# Mutating a minibinder against a LysR-family regulator

The target is a LysR-family transcriptional regulator from Acidobacteriaceae, possibly a single domain of it.

Target sequence: MDMRWKHLRQADLNLLVAFAIFAEELSITAAGERLFLSQPAASRTLQRLQTLFNDDLLIRGAGGYQLTPAGVRLQAELNRLLPQLDGLLGHPSFDPASEEASFRLSGPDNVCSALCPLLCQELLPSAPHVDLNFVPWSETRIGDLDRGRLDIALSNDDVLIPSHLRAQALYQERWHCIVWRGNRLPARLSLEQYLAAEHIMVSTLDSVQTIPDKRLAALGKTRRSALRLPYFGTALECLPHTKLILTATSSMARIARTNPELRVIAAPSEVTPFSFQAIWHPRLNSDPAQLWLRQHIFRLGEKLQRSLGAKG

Starting binder: SDGLTPEEKKKRRELNAKQAEFFAEFFEWADRIGEKVIAKGDPAAVKRHDELIGELVEVNLREMKPF

This is the structural model for those sequences.
Amino acid sequence: MDMRWKHLRQADLNLLVAFAIFAEELSITAAGERLFLSQPAASRTLQRLQTLFNDDLLIRGAGGYQLTPAGVRLQAELNRLLPQLDGLLGHPSFDPASEEASFRLSGPDNVCSALCPLLCQELLPSAPHVDLNFVPWSETRIGDLDRGRLDIALSNDDVLIPSHLRAQALYQERWHCIVWRGNRLPARLSLEQYLAAEHIMVSTLDSVQTIPDKRLAALGKTRRSALRLPYFGTALECLPHTKLILTATSSMARIARTNPELRVIAAPSEVTPFSFQAIWHPRLNSDPAQLWLRQHIFRLGEKLQRSLGAKG
Amino acid sequence: SDGLTPEEKKKRRELNAKQAEFFAEFFEWADRIGEKVIAKGDPAAVKRHDELIGELVEVNLREMKPF
Repeated sequence: MDMRWKHLRQADLNLLVAFAIFAEELSITAAGERLFLSQPAASRTLQRLQTLFNDDLLIRGAGGYQLTPAGVRLQAELNRLLPQLDGLLGHPSFDPASEEASFRLSGPDNVCSALCPLLCQELLPSAPHVDLNFVPWSETRIGDLDRGRLDIALSNDDVLIPSHLRAQALYQERWHCIVWRGNRLPARLSLEQYLAAEHIMVSTLDSVQTIPDKRLAALGKTRRSALRLPYFGTALECLPHTKLILTATSSMARIARTNPELRVIAAPSEVTPFSFQAIWHPRLNSDPAQLWLRQHIFRLGEKLQRSLGAKG
Repeated sequence: SDGLTPEEKKKRRELNAKQAEFFAEFFEWADRIGEKVIAKGDPAAVKRHDELIGELVEVNLREMKPF
């Protein structure tokens, strides 16, 4: 088995890695086999390289394929650089099919309601020995990252993250208002209409302010909370036959649209978007199991972003 | 001032577009590699990754001669 540059090959195929393999094999078919490309796909890959470099790079000669002078120069540079880059990646990977792992995560109900179904549907079937344990969210959970009691915190980007921790944006959320279907309100609330109403607030008991309240406070405004609780599902059940407004993310509004007793209307434009992020401790950066989980969470965040739509 | 025919100017624009597409793909690839290097938790390895990516960019710019 040819293990040269195995980490770069496993990560993703790039045209430079492909050229290095073409240059090594001096055969389009043999290079294609190593790259897991059909012969037509390997030929197209070489053609793309030839166009980009404005040079044939690899040509058929009397004794088979050979590199052009430009091909020789490119090969020399790639042989110097690619092994060094590959060496930075050398360490064991996590095999979800056979290895055991248990993870502790925490995040507010809204991000968990969006992310957990995807984790269950798209990650866990291929990871039969992995346990995902979500613990109740509070802002003090950031400190649990330092103590090793938490692997990943999911938080909004308005929270100040201590500089010793790592953070990665997951996806952007927008705000909507969820109301009882019989609550006669316009399709978009003005700020004044929003402020005049009574609200349900979904937040942890430890939270100082929700994001909508932070947005209002920046304008010198407040809203009345008639009910505050940490559970989105219960909050939805409180809306029928009331005049209450629940301000919720796009991902939560999608859930509410399946309920015939509720309707979703536009929030005031002053309640501006935010992003969720994943937060972890750098001691976990290189752990194969933690890296595997974080990479999948990042991929699912990208999927959420696409499914919610980036409206301009 | 460049002396190119209209046909040559079109080919130059097409090549530039393909090179821009390649660099976008290259930086996406480099970012994915960099995420794995960052996960190892060694700041020197992160710095080295950035340096090596920079050298690869310089190689591409030198060897991808415009039309």

All structures and binding outcomes here are computational predictions, and none has been measured.

## Step 1: Ile33 to Val and Lys36 to Glu

Mutating the binder's Ile33 to Val and Lys36 to Glu sharply reduces predicted binding, so the starting design remains the baseline. On helix 1, Ile33 nestles against target Leu8, Leu85 and Leu89, and Lys36 also leans on that last leucine. A shorter side chain and a carboxylate could each cover this greasy patch less well, but the variant cannot be placed reliably, so its contacts are unknown.

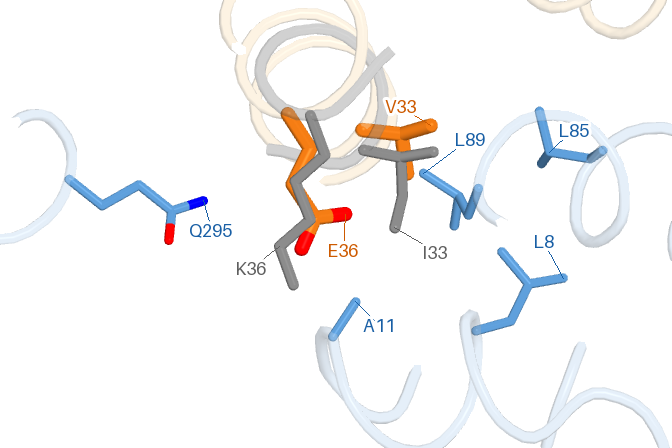
Ile33 to Val and Lys36 to Glu overlaid on the earlier pose, with old side chains gray, new ones orange, and target residues, including Leu8, Leu85 and Leu89, blue. Here and below, any dashes link polar atoms that lie close in one sampled model; only those that persist from model to model count as bonds in the text.

## Step 2: Gly34 to Leu and Glu63 to Asn

With Gly34 to Leu and Glu63 to Asn, predicted affinity rises, and both mutations enter the baseline. Position 63, on helix 2, stays against target Phe53 while trading a salt bridge with target Arg73 for a hydrogen bond to target Glu77. Removing a negative charge near that glutamate may help. Position 34 makes no lasting target contact either way, though leucine could stabilize helix 1 better than glycine.

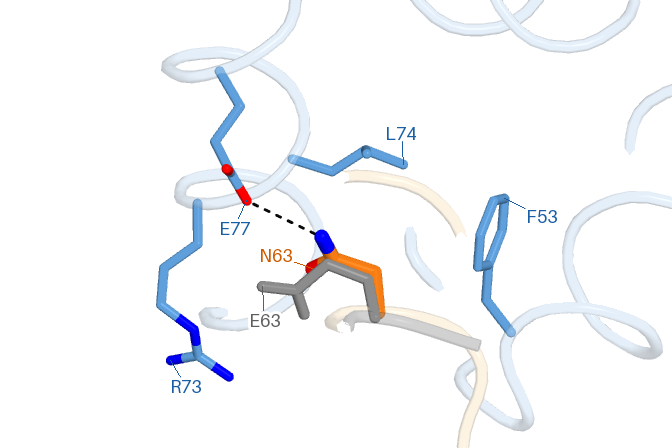
Glu63 to Asn beside target Phe53, Arg73, Leu74 and Glu77.

## Step 3: Arg32 to Glu and Asn63 to Gln

Arg32 to Glu with Asn63 to Gln makes the modelled interface deteriorate badly, and neither is kept. Arg32 forms a salt bridge with target Asp12. Glu32 hydrogen-bonds to that residue's backbone but puts acid beside acid, and the binder shifts. Gln63 lies against target Phe53, Arg73 and Leu74, giving up the bond to Glu77. Repulsion is a plausible cause, though either mutation could contribute.

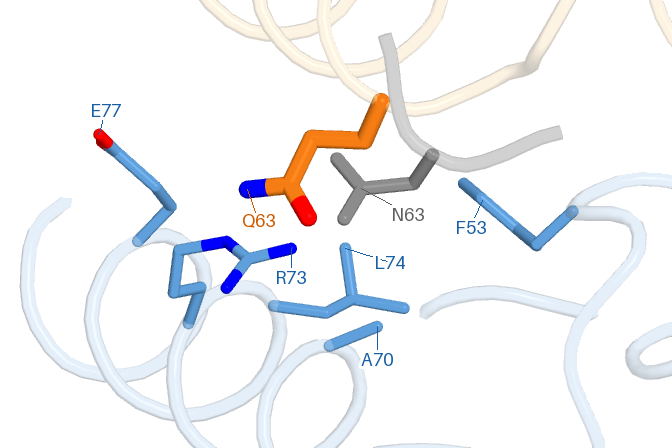
Asn63 to Gln among target Phe53, Arg73, Leu74 and Glu77.

## Step 4: His49 to Tyr and Arg62 to Gln

Changing His49 to Tyr and Arg62 to Gln, both on helix 2, reduces predicted binding, so the baseline stands. Tyrosine touches target Leu85 as histidine does. Gln62, however, loses arginine's salt bridge to target Glu77, and binder Asn63 lets go of the same carboxylate. Leaving that acid without these partners may explain the loss.

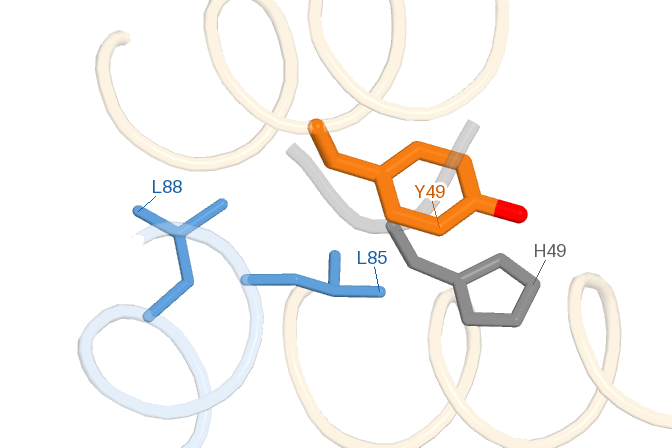
His49 to Tyr near target Leu85 and Leu88.

## Step 5: Asn60 to Met

Asn60 to Met improves the modelled interface and is carried forward. From helix 2, asparagine only grazes target Leu16 and Phe53, whereas methionine settles against that leucine. A longer, nonpolar side chain probably suits this hydrophobic surface better than a short amide that needs hydrogen-bond partners.

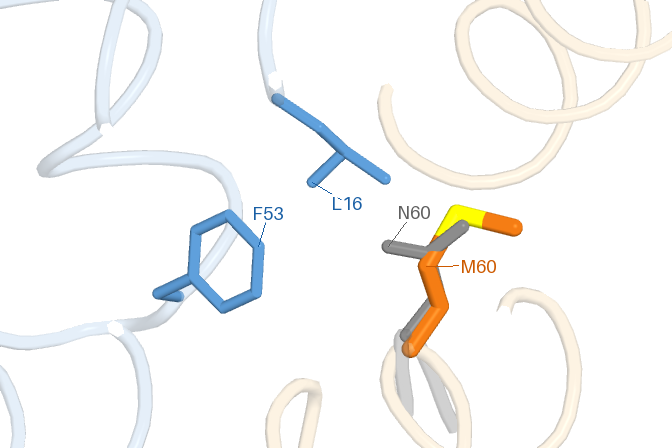
Asn60 to Met with target Leu16 and Phe53.

## Step 6: Arg32 to Lys

Arg32 to Lys leaves predicted binding essentially unchanged, and arginine stays. Lysine preserves the salt bridge to target Asp12 and also rests against it. Taken with step 3, this suggests that positive charge matters more here than the group carrying it.

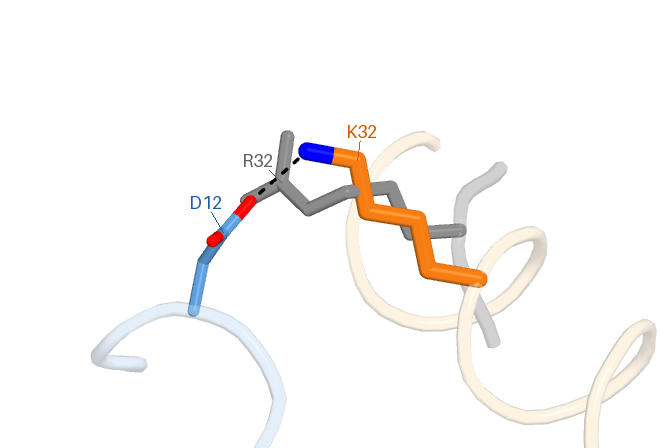
Arg32 to Lys next to target Asp12.

## Step 7: Leu52 to His and Ile53 to Met

When the binder takes Leu52 to His and Ile53 to Met, predicted affinity falls steeply, and the pair is dropped. His52 still meets target Gln84 and Leu85, and Met53 engages that leucine more fully than isoleucine does. Yet binder Arg48 loses its hydrogen bond to target Gln84, and helix 1 loses packing against target Leu85 and Leu89. A polar ring may fit poorly here, or methionine may crowd its neighbours.

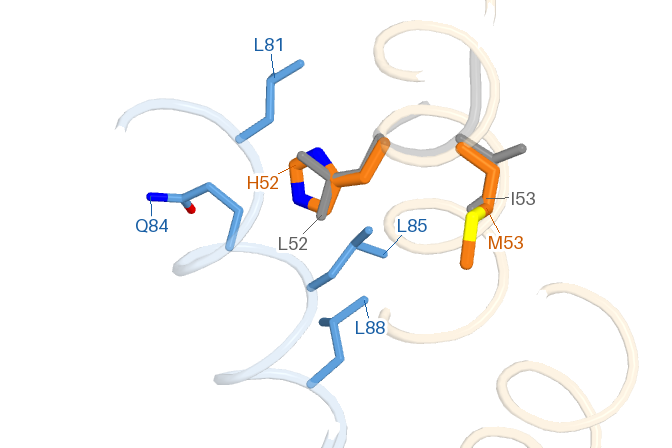
Leu52 to His and Ile53 to Met facing target Leu81, Gln84, Leu85 and Leu88.

## Step 8: Glu55 to Ile and Met64 to Arg

After Glu55 to Ile and Met64 to Arg, predicted binding is reduced, so neither is retained. Ile55 keeps contact with target Leu81 but cannot form glutamate's salt bridge to target Arg80. In the loop after helix 2, Met64 covers target Leu52 and Phe53, while arginine holds only the phenylalanine. Either loss could matter, as could the packing lost elsewhere on target Leu82 and Leu85.

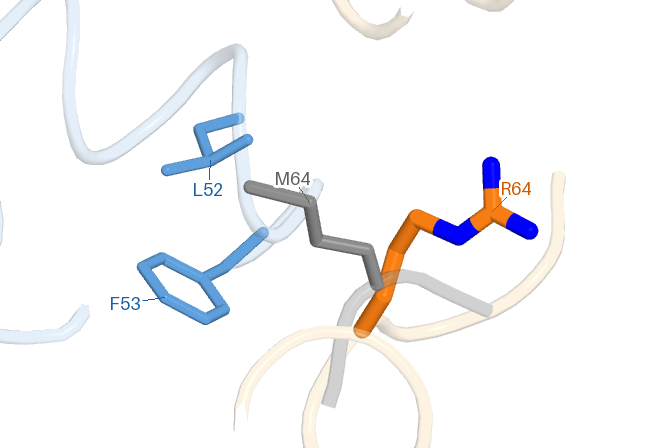
Met64 to Arg beside target Leu52 and Phe53.

## Step 9: Lys11 to Ala and Gln19 to Arg

Lys11 to Ala with Gln19 to Arg raises predicted affinity, giving a new baseline. On helix 1, Arg19 keeps glutamine's hydrogen bond to the backbone of target Leu52 and adds packing against it, plausibly through its longer stem. Binder Leu15 now reaches target Thr51, and binder Lys65 forms a backbone-to-backbone hydrogen bond with target Phe53. Position 11 has no persistent target contact, making Arg19 the likelier contributor, although it is not tested alone.

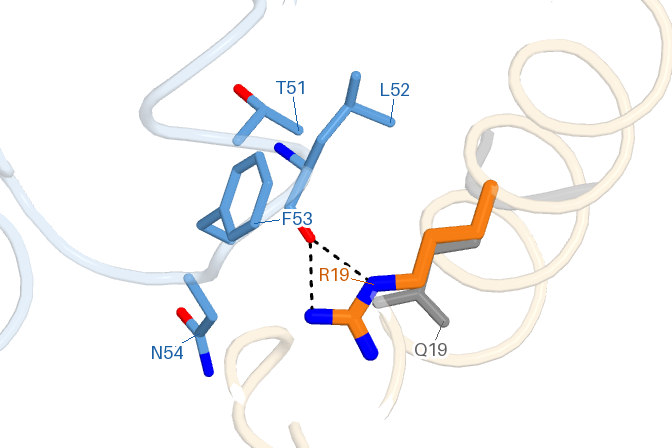
Gln19 to Arg with target Thr51, Leu52, Phe53 and Asn54.

## Step 10: Pro66 to Gln

With Pro66 to Gln, the modelled interface is about as good as before, and proline stays. Either loop residue hydrogen-bonds to target Asn54 through its own backbone, which may be why the side chain makes little difference.

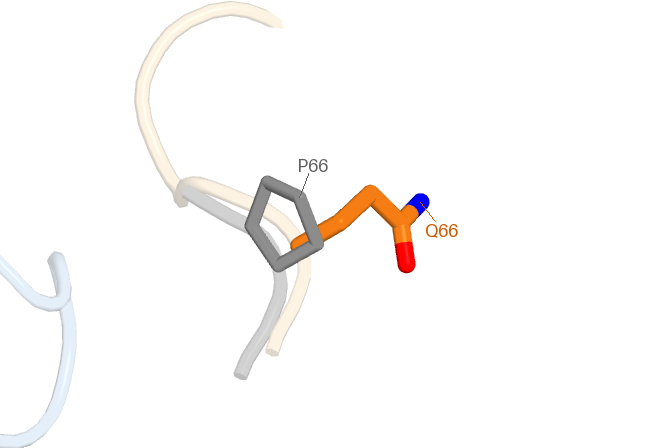
Pro66 to Gln, with no target residue near enough to draw.

## Step 11: Arg19 to Tyr and Trp29 to Thr

Combining Arg19 to Tyr and Trp29 to Thr greatly reduces predicted binding, and both are discarded. Tyr19 preserves arginine's contacts with target Leu52. Trp29, on helix 1, spans target Asn14 and Leu85, whereas threonine merely brushes target Asp12 and Asn14. The binder shifts, and the contacts that its Leu15 and Lys65 gained in step 9 disappear. Losing the broad indole ring is the more likely cause.

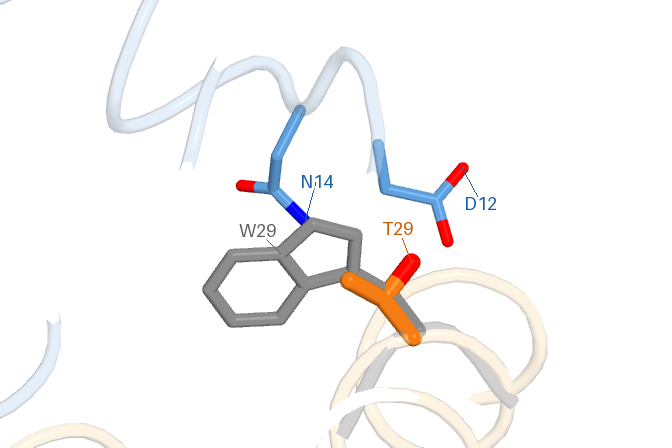
Trp29 to Thr near target Asp12 and Asn14, with the old binder overlaid on the new pose.

## Step 12: Glu55 to Arg

Glu55 to Arg leaves predicted affinity roughly level, and the baseline keeps glutamate. Contact with target Leu81 survives, while the salt bridge to target Arg80 gives way to neighbouring positive charges. That bridge therefore seems dispensable, which shifts suspicion in step 8 toward Met64 to Arg.

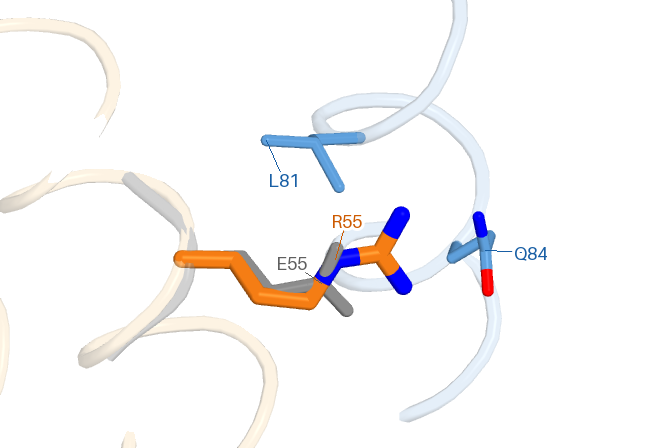
Glu55 to Arg near target Leu81 and Gln84, with the old binder overlaid on the new pose.

## Step 13: Arg32 to Lys

Arg32 to Lys, made on the current baseline, again leaves predicted binding about unchanged and is not adopted. Both side chains pair with target Asp12, supporting the idea that either cation will serve.

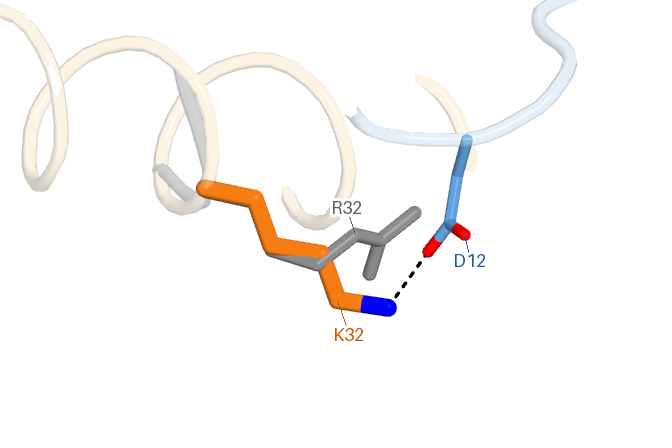
Arg32 to Lys beside target Asp12, with the old binder superposed on the new pose.

## Step 14: Val59 to Thr and Met64 to Gln

With Val59 to Thr and Met64 to Gln, the modelled interface deteriorates, so the baseline holds. Thr59 sits against target Glu77 as valine does, but Gln64 retains only target Leu52 and loses Phe53. Both mutations add polarity at similar size. As in step 8, the result hints that position 64 needs a nonpolar side chain to cover both target residues.

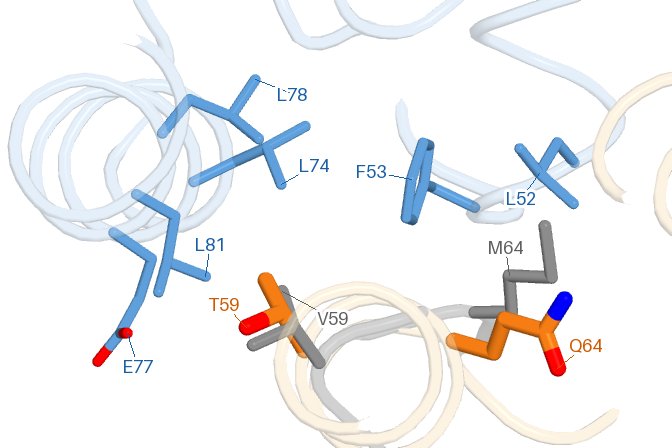
Val59 to Thr and Met64 to Gln with target residues including Leu52, Phe53 and Glu77.

## Step 15: Leu52 to Arg

Mutating binder Leu52 to Arg lowers predicted affinity, and leucine is kept. Arginine still lies against target Gln84 and Leu85, but binder Arg48 loses its hydrogen bond to that glutamine, just as in step 7. Leucine may both match the hydrophobic surface and leave its neighbour free to make this bond.

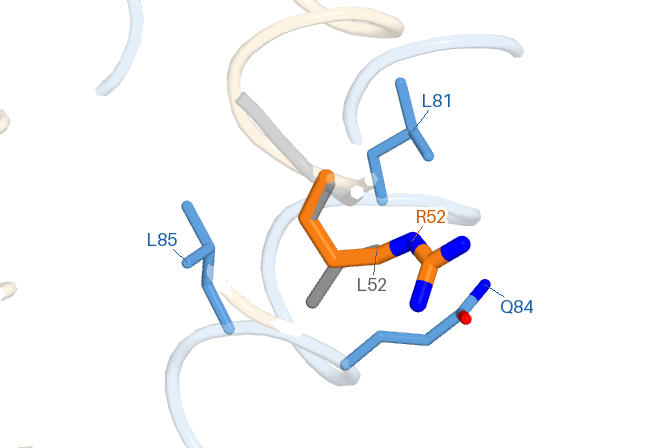
Leu52 to Arg facing target Leu81, Gln84 and Leu85, with the old binder overlaid on the new pose.

## Step 16: Ile33 to Val and Ile53 to Val

Ile33 to Val with Ile53 to Val leaves predicted binding much the same, and neither is adopted. Val33 loses target Leu8 but keeps Leu85 and Leu89, while Val53 gives up only a glancing contact with target Leu85. This tolerance points to Lys36 to Glu as the problem in step 1, although the surrounding sequence now differs.

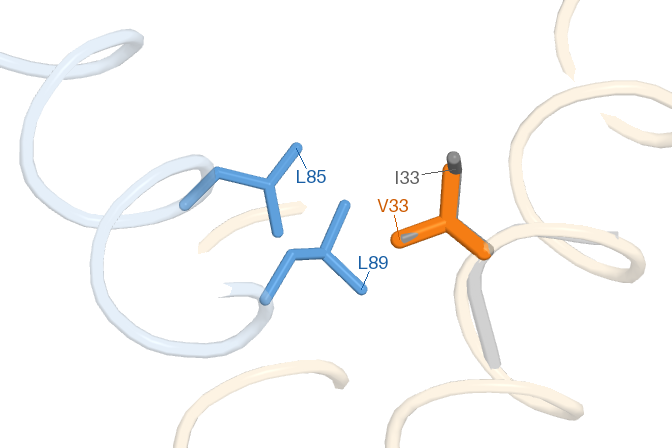
Ile33 to Val beside target Leu85 and Leu89, with the old binder superposed on the new pose.

## The final design

The best design is the baseline from step 9, with predicted binding greatly improved over the start. It carries Lys11 to Ala, Gln19 to Arg, Gly34 to Leu, Asn60 to Met and Glu63 to Asn.

Final binder: SDGLTPEEKKARRELNAKRAEFFAEFFEWADRILEKVIAKGDPAAVKRHDELIGELVEVMLRNMKPF

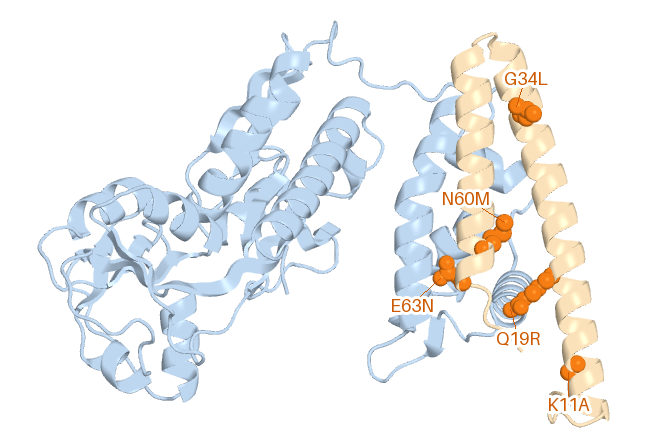
The final complex, with the target pale blue, the binder pale orange and the mutated side chains as orange spheres.

## What this target wants from a binder

The predictions favor hydrophobic coverage of a leucine-rich surface. Binder Phe22, Phe26 and Met60 gather on target Leu16, with Met60 the only gain traced to a single mutation. Binder Trp29, Ile33 and Leu52 cover target Leu85, while binder Met64 spans target Leu52 and Phe53. A large aromatic seems preferred at binder position 29, and nonpolar side chains at 33, 52 and 64.

Around this core, the models favor arginine or lysine at 32, opposite target Asp12. Arg19, Arg62 and Asn63 also look suitable on the binder, though that evidence comes from paired mutations. Positions 55 and 66 appear more forgiving, so a modelled salt bridge such as Glu55's need not be essential.

On the binder, the predictions argue against arginine at 52 and, less directly, against histidine there, acids at 32 or 36, a small residue at 29, and polar replacements for Met64.